The target is a phage head-tail adapter protein. Its binding site combines a lysine-rich N-terminal segment with neighboring strands and loops.

Target sequence: MIKGKSIKKAKTGNGELKTAIKFFTSTTDDSLDGRDTKLDLVYKTRGEVYNPSSKDIEIANMRKVEAKMTLKIRDPLNQYHPSNSDFVEIIDSRIKGKLGIIDVRPDFNDRKFLIIVAGG

The starting design is an 88-residue minibinder: SDEKMVPAKFIAKDGGKGWLIARQIFKDGLLDEVDVTTNSDDAFYAVAYALDELGIDYEYAKDDEDEIYDLYVYVDGRQILITFFILN

Predicted starting complex, target first:
Amino acid sequence: MIKGKSIKKAKTGNGELKTAIKFFTSTTDDSLDGRDTKLDLVYKTRGEVYNPSSKDIEIANMRKVEAKMTLKIRDPLNQYHPSNSDFVEIIDSRIKGKLGIIDVRPDFNDRKFLIIVAGG
Amino acid sequence: SDEKMVPAKFIAKDGGKGWLIARQIFKDGLLDEVDVTTNSDDAFYAVAYALDELGIDYEYAKDDEDEIYDLYVYVDGRQILITFFILN
């Protein structure tokens, strides 16, 4: 039995507002009649969710997709390497479905974090 | 080195040695938040048992719906947050 106190998580703190985010990699079934794309959950974290910047929108437009959200997460390090072929699910009542990853880059101002542009 | 975040795989691989992981987090002094992705709650309990052995105050919150366990560690007037994300 652990000695720590169980508490309810508070939703307070402006710099501590964190949204749960799930990451998925896609796998195509390559059986003889492979037609299904399967999404495998490979990483979960919390992050900050922002409106896309003008740069994010430009990158998405050049790839003919729409930037929906920009995410800031702690660098997963060796646990997971996000790529443009992956998907995210933002656990927020206003955001439904899985979004494709459009761009992944470090936060140059704080190298403990990654910036992820997501949309579809 | 001294300035690196504690890797999540280090914590997960040392499930029975969680007190070593907890000491490393506090010794670094640079870490205020650590995210850990793991396949079970073993890493959470390993760290909690290590904190108990060290006599370090902490609180925890379990979100069973999302399987996210937060561990709030209180040392030297600081709060260090360790968040365990459990894959299903």

All structures and effects on binding described here are computed, not measured. Initially, the binder's helix covers target Ile2, its fourth strand pairs with the N-terminal segment, and its sixth runs along target residues 41 to 46. Each variant alters the working design, the best binder so far, and is compared with it. Residues belong to the binder unless labeled as the target's.

With tyrosine in place of Ala48 and glutamate in place of Phe85, the binder is predicted to bind more weakly. Ala48 lay against target Ile2, and Phe85 across target Lys44 to Arg46. Crowding or lost aromatic packing could be responsible, but no reliable complex emerges.

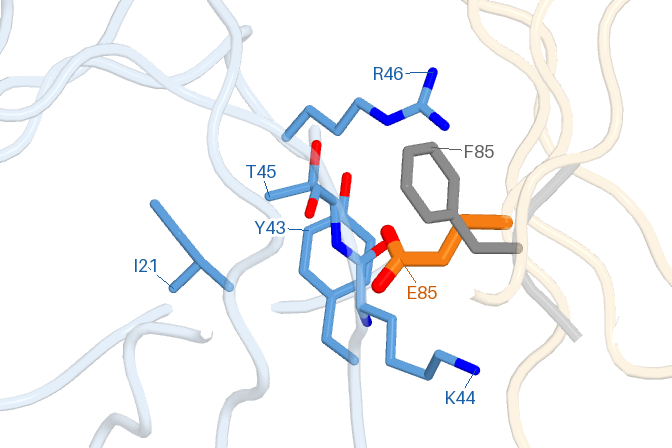
Glutamate in place of Phe85, overlaid on the earlier pose, with the old side chain gray, the new orange, and target residues including Lys44 and Arg46 blue. The close-ups each come from a single predicted structure, whose polar contacts are dashed; the text counts only contacts that most of the models share.

Proline in place of Glu59, with leucine in place of Ala61, is computed to be harmful. Both original fourth-strand residues touched target Ile7. The binder's placement becomes uncertain, perhaps because proline, lacking an amide hydrogen, disturbs strand pairing.

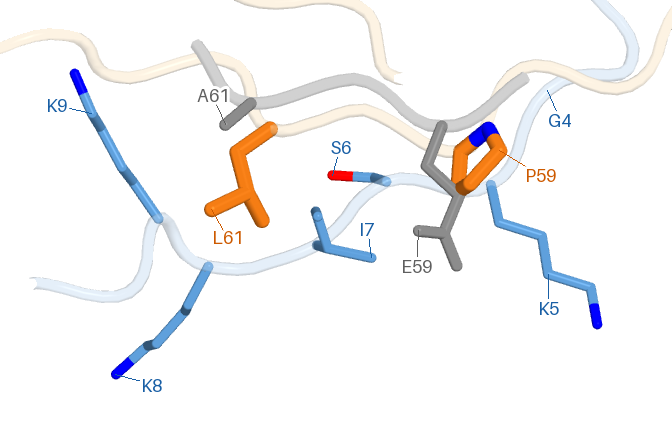
Pro59 and Leu61 overlaid on the earlier pose near target Ile7.

If glutamate stands in place of Asp70 and proline in place of Phe85, binding is likely to be poorer. Fifth-strand Asp70 formed salt bridges with target Lys9 and Arg46. The new contacts are unresolved, though proline may distort the sixth strand.

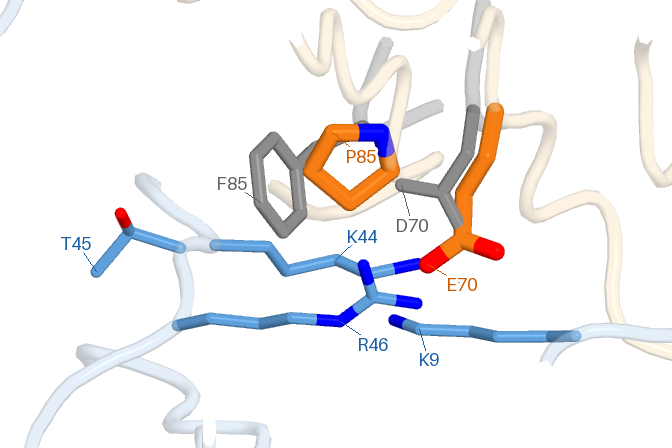
Glu70 and Pro85 overlaid on the earlier pose near target Lys9 and Arg46.

Serine in place of Lys9 and leucine in place of Phe85 leave predicted binding about as it is. Lys9 only grazed target Asn78, and leucine may preserve some of phenylalanine's packing, although the geometry is uncertain. The starting design stays.

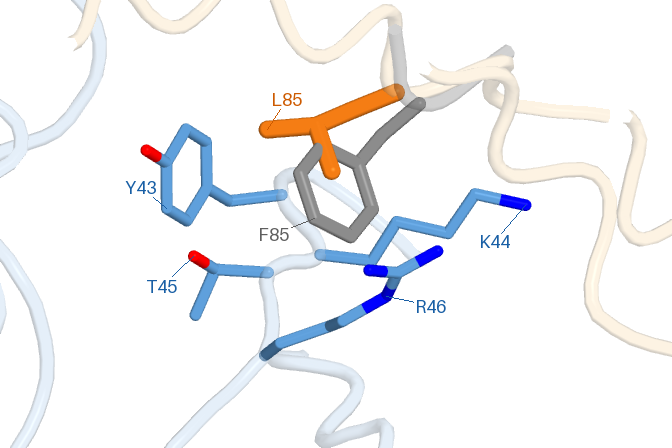
Leucine in place of Phe85, beside target Tyr43 to Arg46.

Introducing leucine in place of Glu33 and arginine in place of Tyr60 is expected to lower binding. Third-strand Glu33 paired with target Lys18 and Arg74, while Tyr60 lay along the N-terminal segment. No dependable arrangement results, but a more positive binder may suit this basic surface poorly.

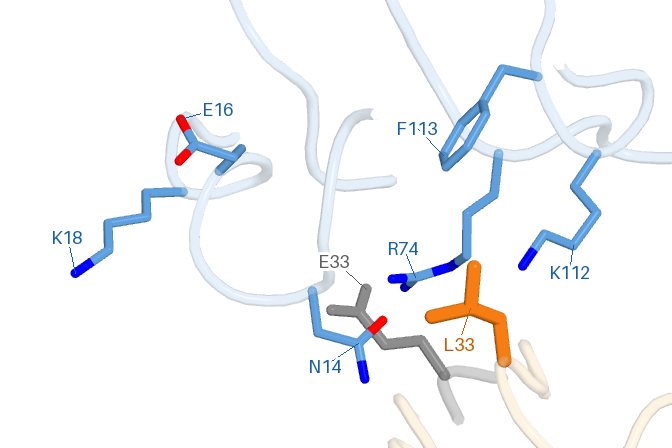
Leucine in place of Glu33, near target Lys18 and Arg74.

In the model, asparagine in place of Asp66 and phenylalanine in place of Tyr72 look like a large upgrade. Loop residue Asn66 keeps the backbone hydrogen bond to target Lys44 and adds packing and a hydrogen bond with target Lys22. On the fifth strand, Tyr72 touched target Ile7; Phe72 also reaches target Thr12 and Leu17, suggesting that this largely nonpolar patch prefers a ring without a hydroxyl. Both substitutions enter the working design.

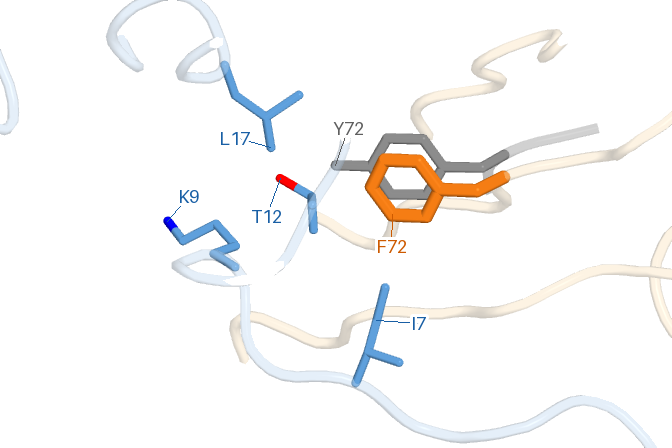
Phenylalanine in place of Tyr72, among target Ile7, Thr12 and Leu17.

With serine in place of Ile21 and glutamate in place of Asp70, the binder is predicted to bind far more weakly. Neither residue at second-strand position 21 makes steady contact. The longer Glu70 keeps the bridge to target Arg46 and reaches target Lys9, but the binder shifts and Asn66 loses its hydrogen bond to target Lys22. An added salt bridge need not improve the whole interface.

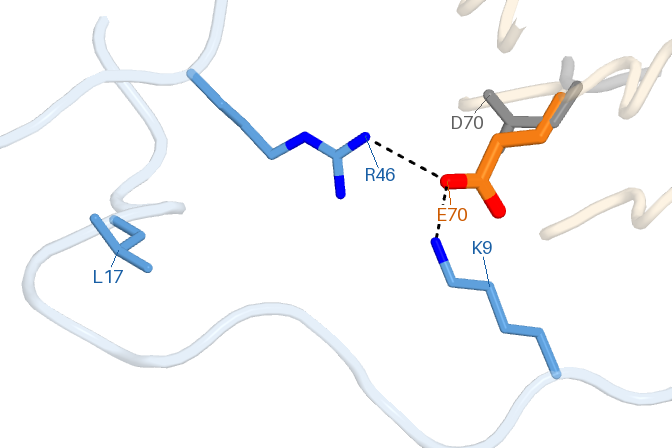
Glutamate in place of Asp70, near target Lys9 and Arg46.

Leucine in place of Glu33, with glutamate in place of Asp70, is computed to be very harmful. The original acids paired with target Arg74 and Arg46, respectively. Leucine cannot form a salt bridge, but the complex is too uncertain to apportion blame.

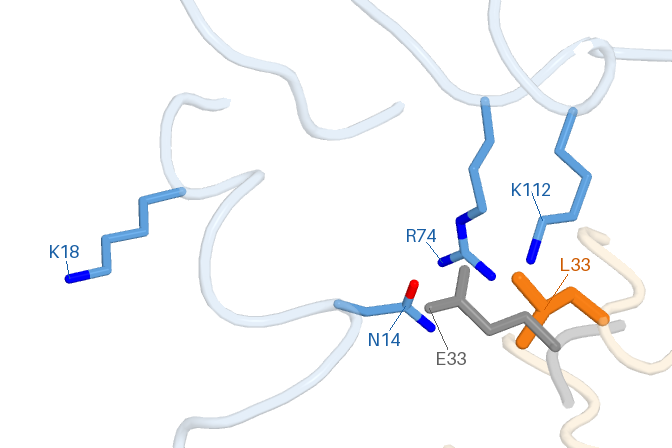
Leucine in place of Glu33, near target Lys18 and Arg74.

If aspartate stands in place of Glu33 and tyrosine in place of Glu59, binding is likely to be much poorer. The shorter acid might miss target Arg74, and the ring might fit badly where Glu59 met target Ile7. No trustworthy structure settles the matter.

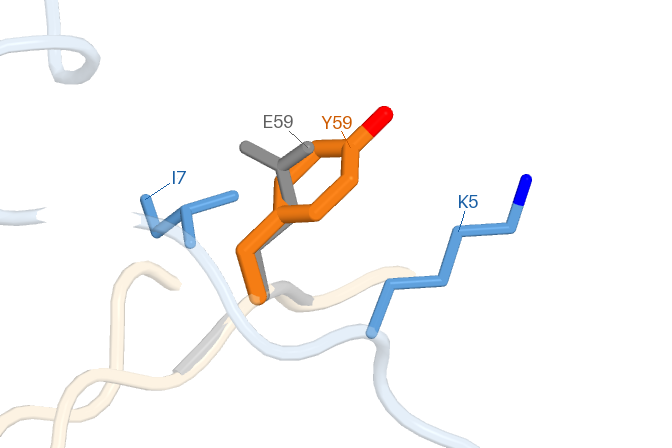
Tyrosine in place of Glu59, beside target Lys5 and Ile7.

Phenylalanine in place of Tyr58 and arginine in place of Tyr60 leave predicted binding roughly unchanged. The tyrosines provided packing and hydrogen bonds along the target's N-terminal segment, which their replacements merely brush as the binder shifts. The contacts do not explain this tolerance, and neither substitution is kept.

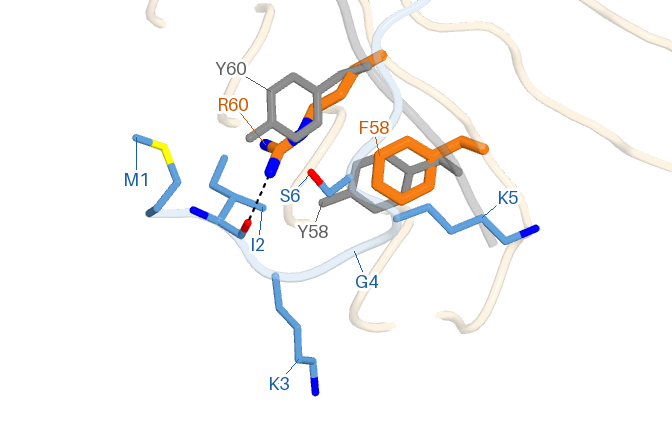
Phe58 and Arg60 replacing tyrosines along target Met1 to Ser6.

Introducing leucine in place of Lys17 and tyrosine in place of Phe72 is expected to lower binding. Binder position 17 has no steady contact either way. Tyr72 retains target Ile7 but loses target Thr12 and Leu17, supporting the inference that the hydroxyl is unwelcome.

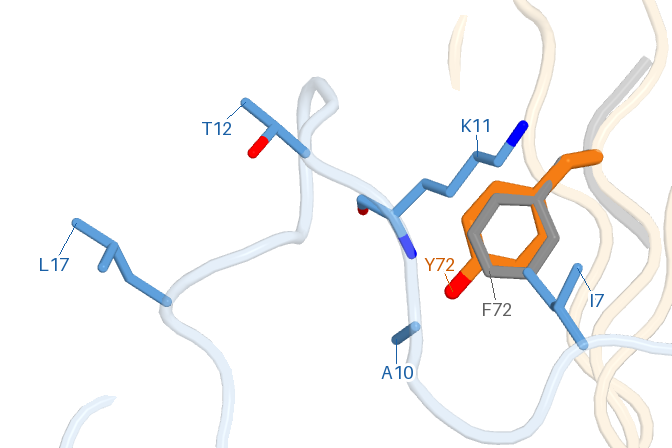
Tyrosine in place of Phe72, near target Ile7, Thr12 and Leu17.

In the model, serine in place of Thr37 and alanine in place of Asp70 look like a downgrade. Third-strand Thr37 hydrogen-bonded to target Gln79; serine does so through its backbone and also meets target Tyr43 and Lys44. Alanine forfeits the bridge to target Arg46, and the shifted Asn66 leaves target Lys22, losses that may outweigh those gains.

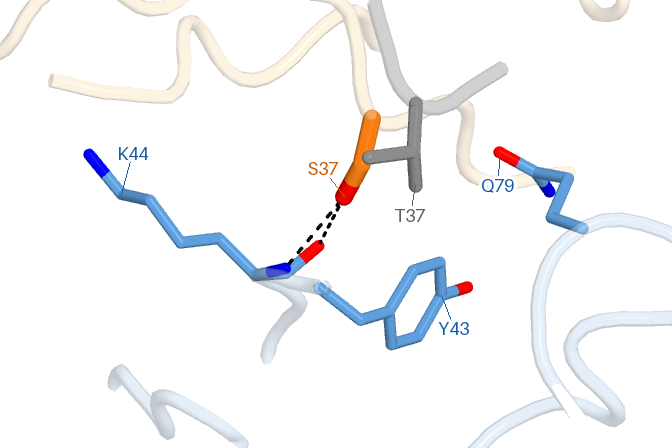
Serine in place of Thr37 near target Tyr43, Lys44 and Gln79, with the old binder overlaid on the new pose.

With glutamine in place of Glu33 and glutamate in place of Phe85, the binder is predicted to bind far more weakly. Its position is unclear, but removing both the charge facing target Arg74 and the ring covering target Lys44 to Arg46 is a plausible cause.

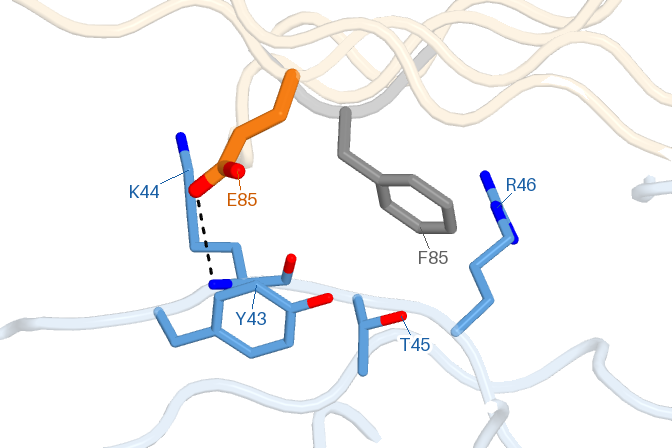
Glutamate in place of Phe85, beside target Tyr43 to Arg46.

Asparagine in place of Ile21, with tryptophan in place of Thr83, is computed to be beneficial. Position 21 gains a glancing contact with target Gln79. Where sixth-strand Thr83 skimmed target Arg46, the broad indole rests against target Leu17 and Arg46. Meanwhile, Glu3 takes over from Glu33 and Asp35 in pairing with target Arg74, and Arg23 hydrogen-bonds to the backbone of target Asp75. Either substitution could be responsible, and both are carried forward.

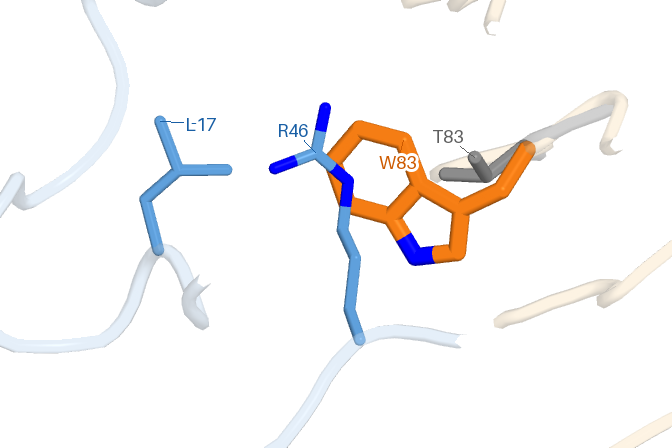
Tryptophan in place of Thr83, beside target Leu17 and Arg46.

If phenylalanine stands in place of Tyr58 and proline in place of Glu59, binding is likely to be much poorer. Phe58 loses tyrosine's hydrogen bonds to the backbone of target Lys3 and Gly4, Pro59 still touches target Ile7, and the binder shifts. Since Phe58 was tolerated in another pairing, proline is the likelier culprit.

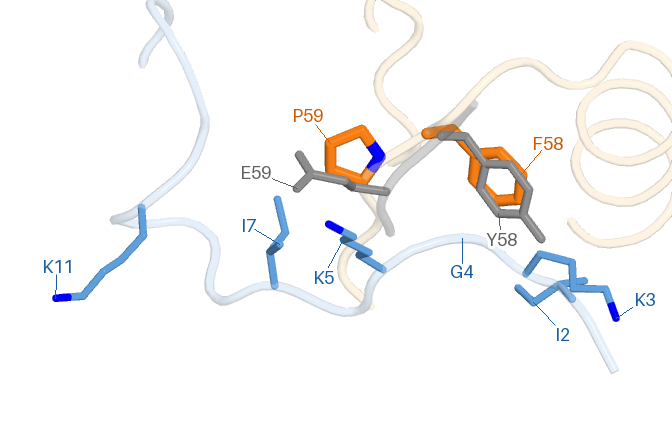
Phe58 and Pro59 replacing tyrosine and glutamate, near target Lys3, Gly4 and Ile7.

Threonine in place of Asn21 and isoleucine in place of Trp83 greatly weaken predicted binding. Neither newcomer holds a steady contact, so the indole's packing against target Leu17 and Arg46 disappears. The binder also moves, separating Glu3, Arg23 and Ile25 from target Arg74 and Asp75, which may compound the loss.

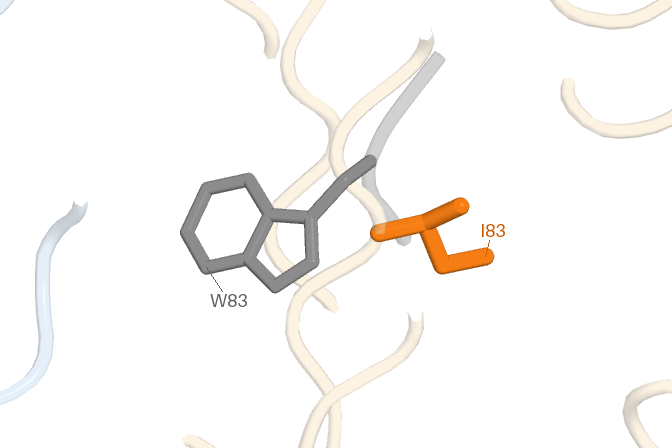
Isoleucine in place of Trp83, with the old binder overlaid on the new pose.

Introducing leucine in place of Ala61 and threonine in place of Trp83 is expected to raise binding. Alanine scarcely reached target Ile7, whereas the larger leucine lies against target Ile7 and Lys8. Thr83 trades tryptophan's packing for a hydrogen bond to target Arg46, while Phe72 and Leu81 pick up target Leu17. Bulk at position 83 thus appears dispensable, and both substitutions are kept.

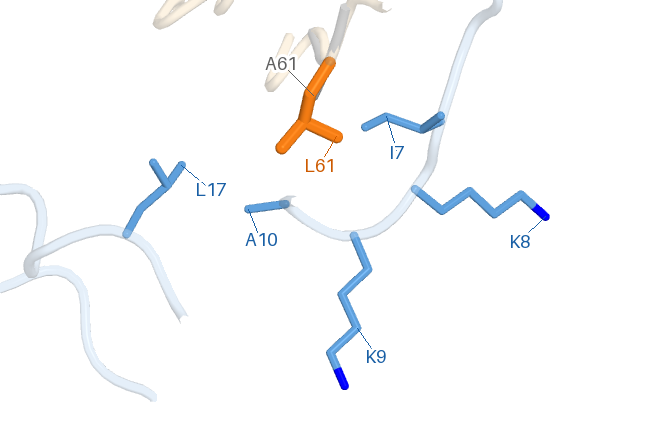
Leucine in place of Ala61, beside target Ile7 and Lys8.

In the model, isoleucine in place of Tyr49 and tyrosine in place of Glu59 look like a large downgrade. Position 49 loses target Ile2, as do its helix neighbors Phe44 and Ala48. Tyr59 meets target Gly13, giving up glutamate's contact with target Ile7 and salt bridge to target Lys11. The shifted binder seems to hold the N-terminal segment less well.

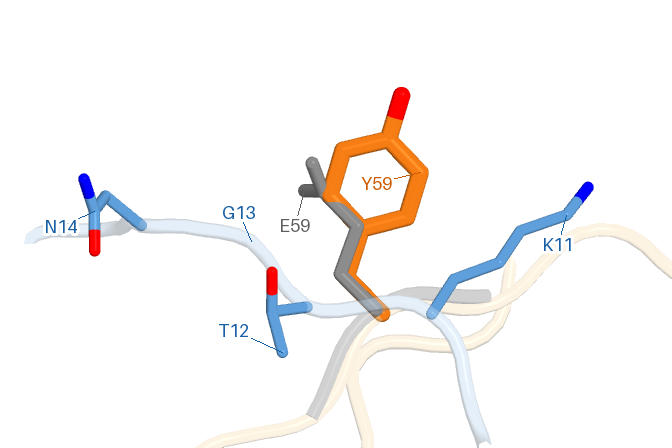
Tyrosine in place of Glu59 near target Lys11 and Gly13, with the old binder overlaid on the new pose.

The best design differs from the start by Asn21, Leu61, Asn66 and Phe72. It is predicted to bind far better, through a confidently modeled interface.

Final sequence: SDEKMVPAKFIAKDGGKGWLNARQIFKDGLLDEVDVTTNSDDAFYAVAYALDELGIDYEYLKDDENEIYDLFVYVDGRQILITFFILN

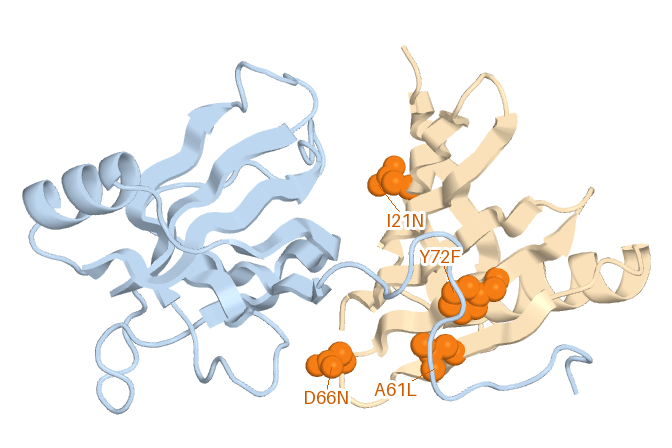
The final complex, with the target pale blue, the binder pale orange and the changed side chains as orange spheres.

The predictions favor a binder that holds the target's N-terminal segment through backbone pairing and nonpolar packing. Phe44, Ala48 and Tyr49 surround target Ile2, Tyr58 and Tyr60 pair with the segment, and Leu61 and Phe72 cover target Ile7, with the ring extending to target Thr12 and Leu17. Along the target's strands, the favored design has hydrophobic side chains at 85 and 87 and a neutral amide at 66 facing target Lys22. Acids at 3, 59 and 70 meet target Arg74, Lys11 and Arg46, respectively.

The predictions disfavor proline in the contacting strands, tyrosine at 59 or 72, glutamate at 85, and replacement of Asp70, or of Glu33 while it pairs with target Arg74. Because substitutions came in pairs, each of these individual preferences remains an inference.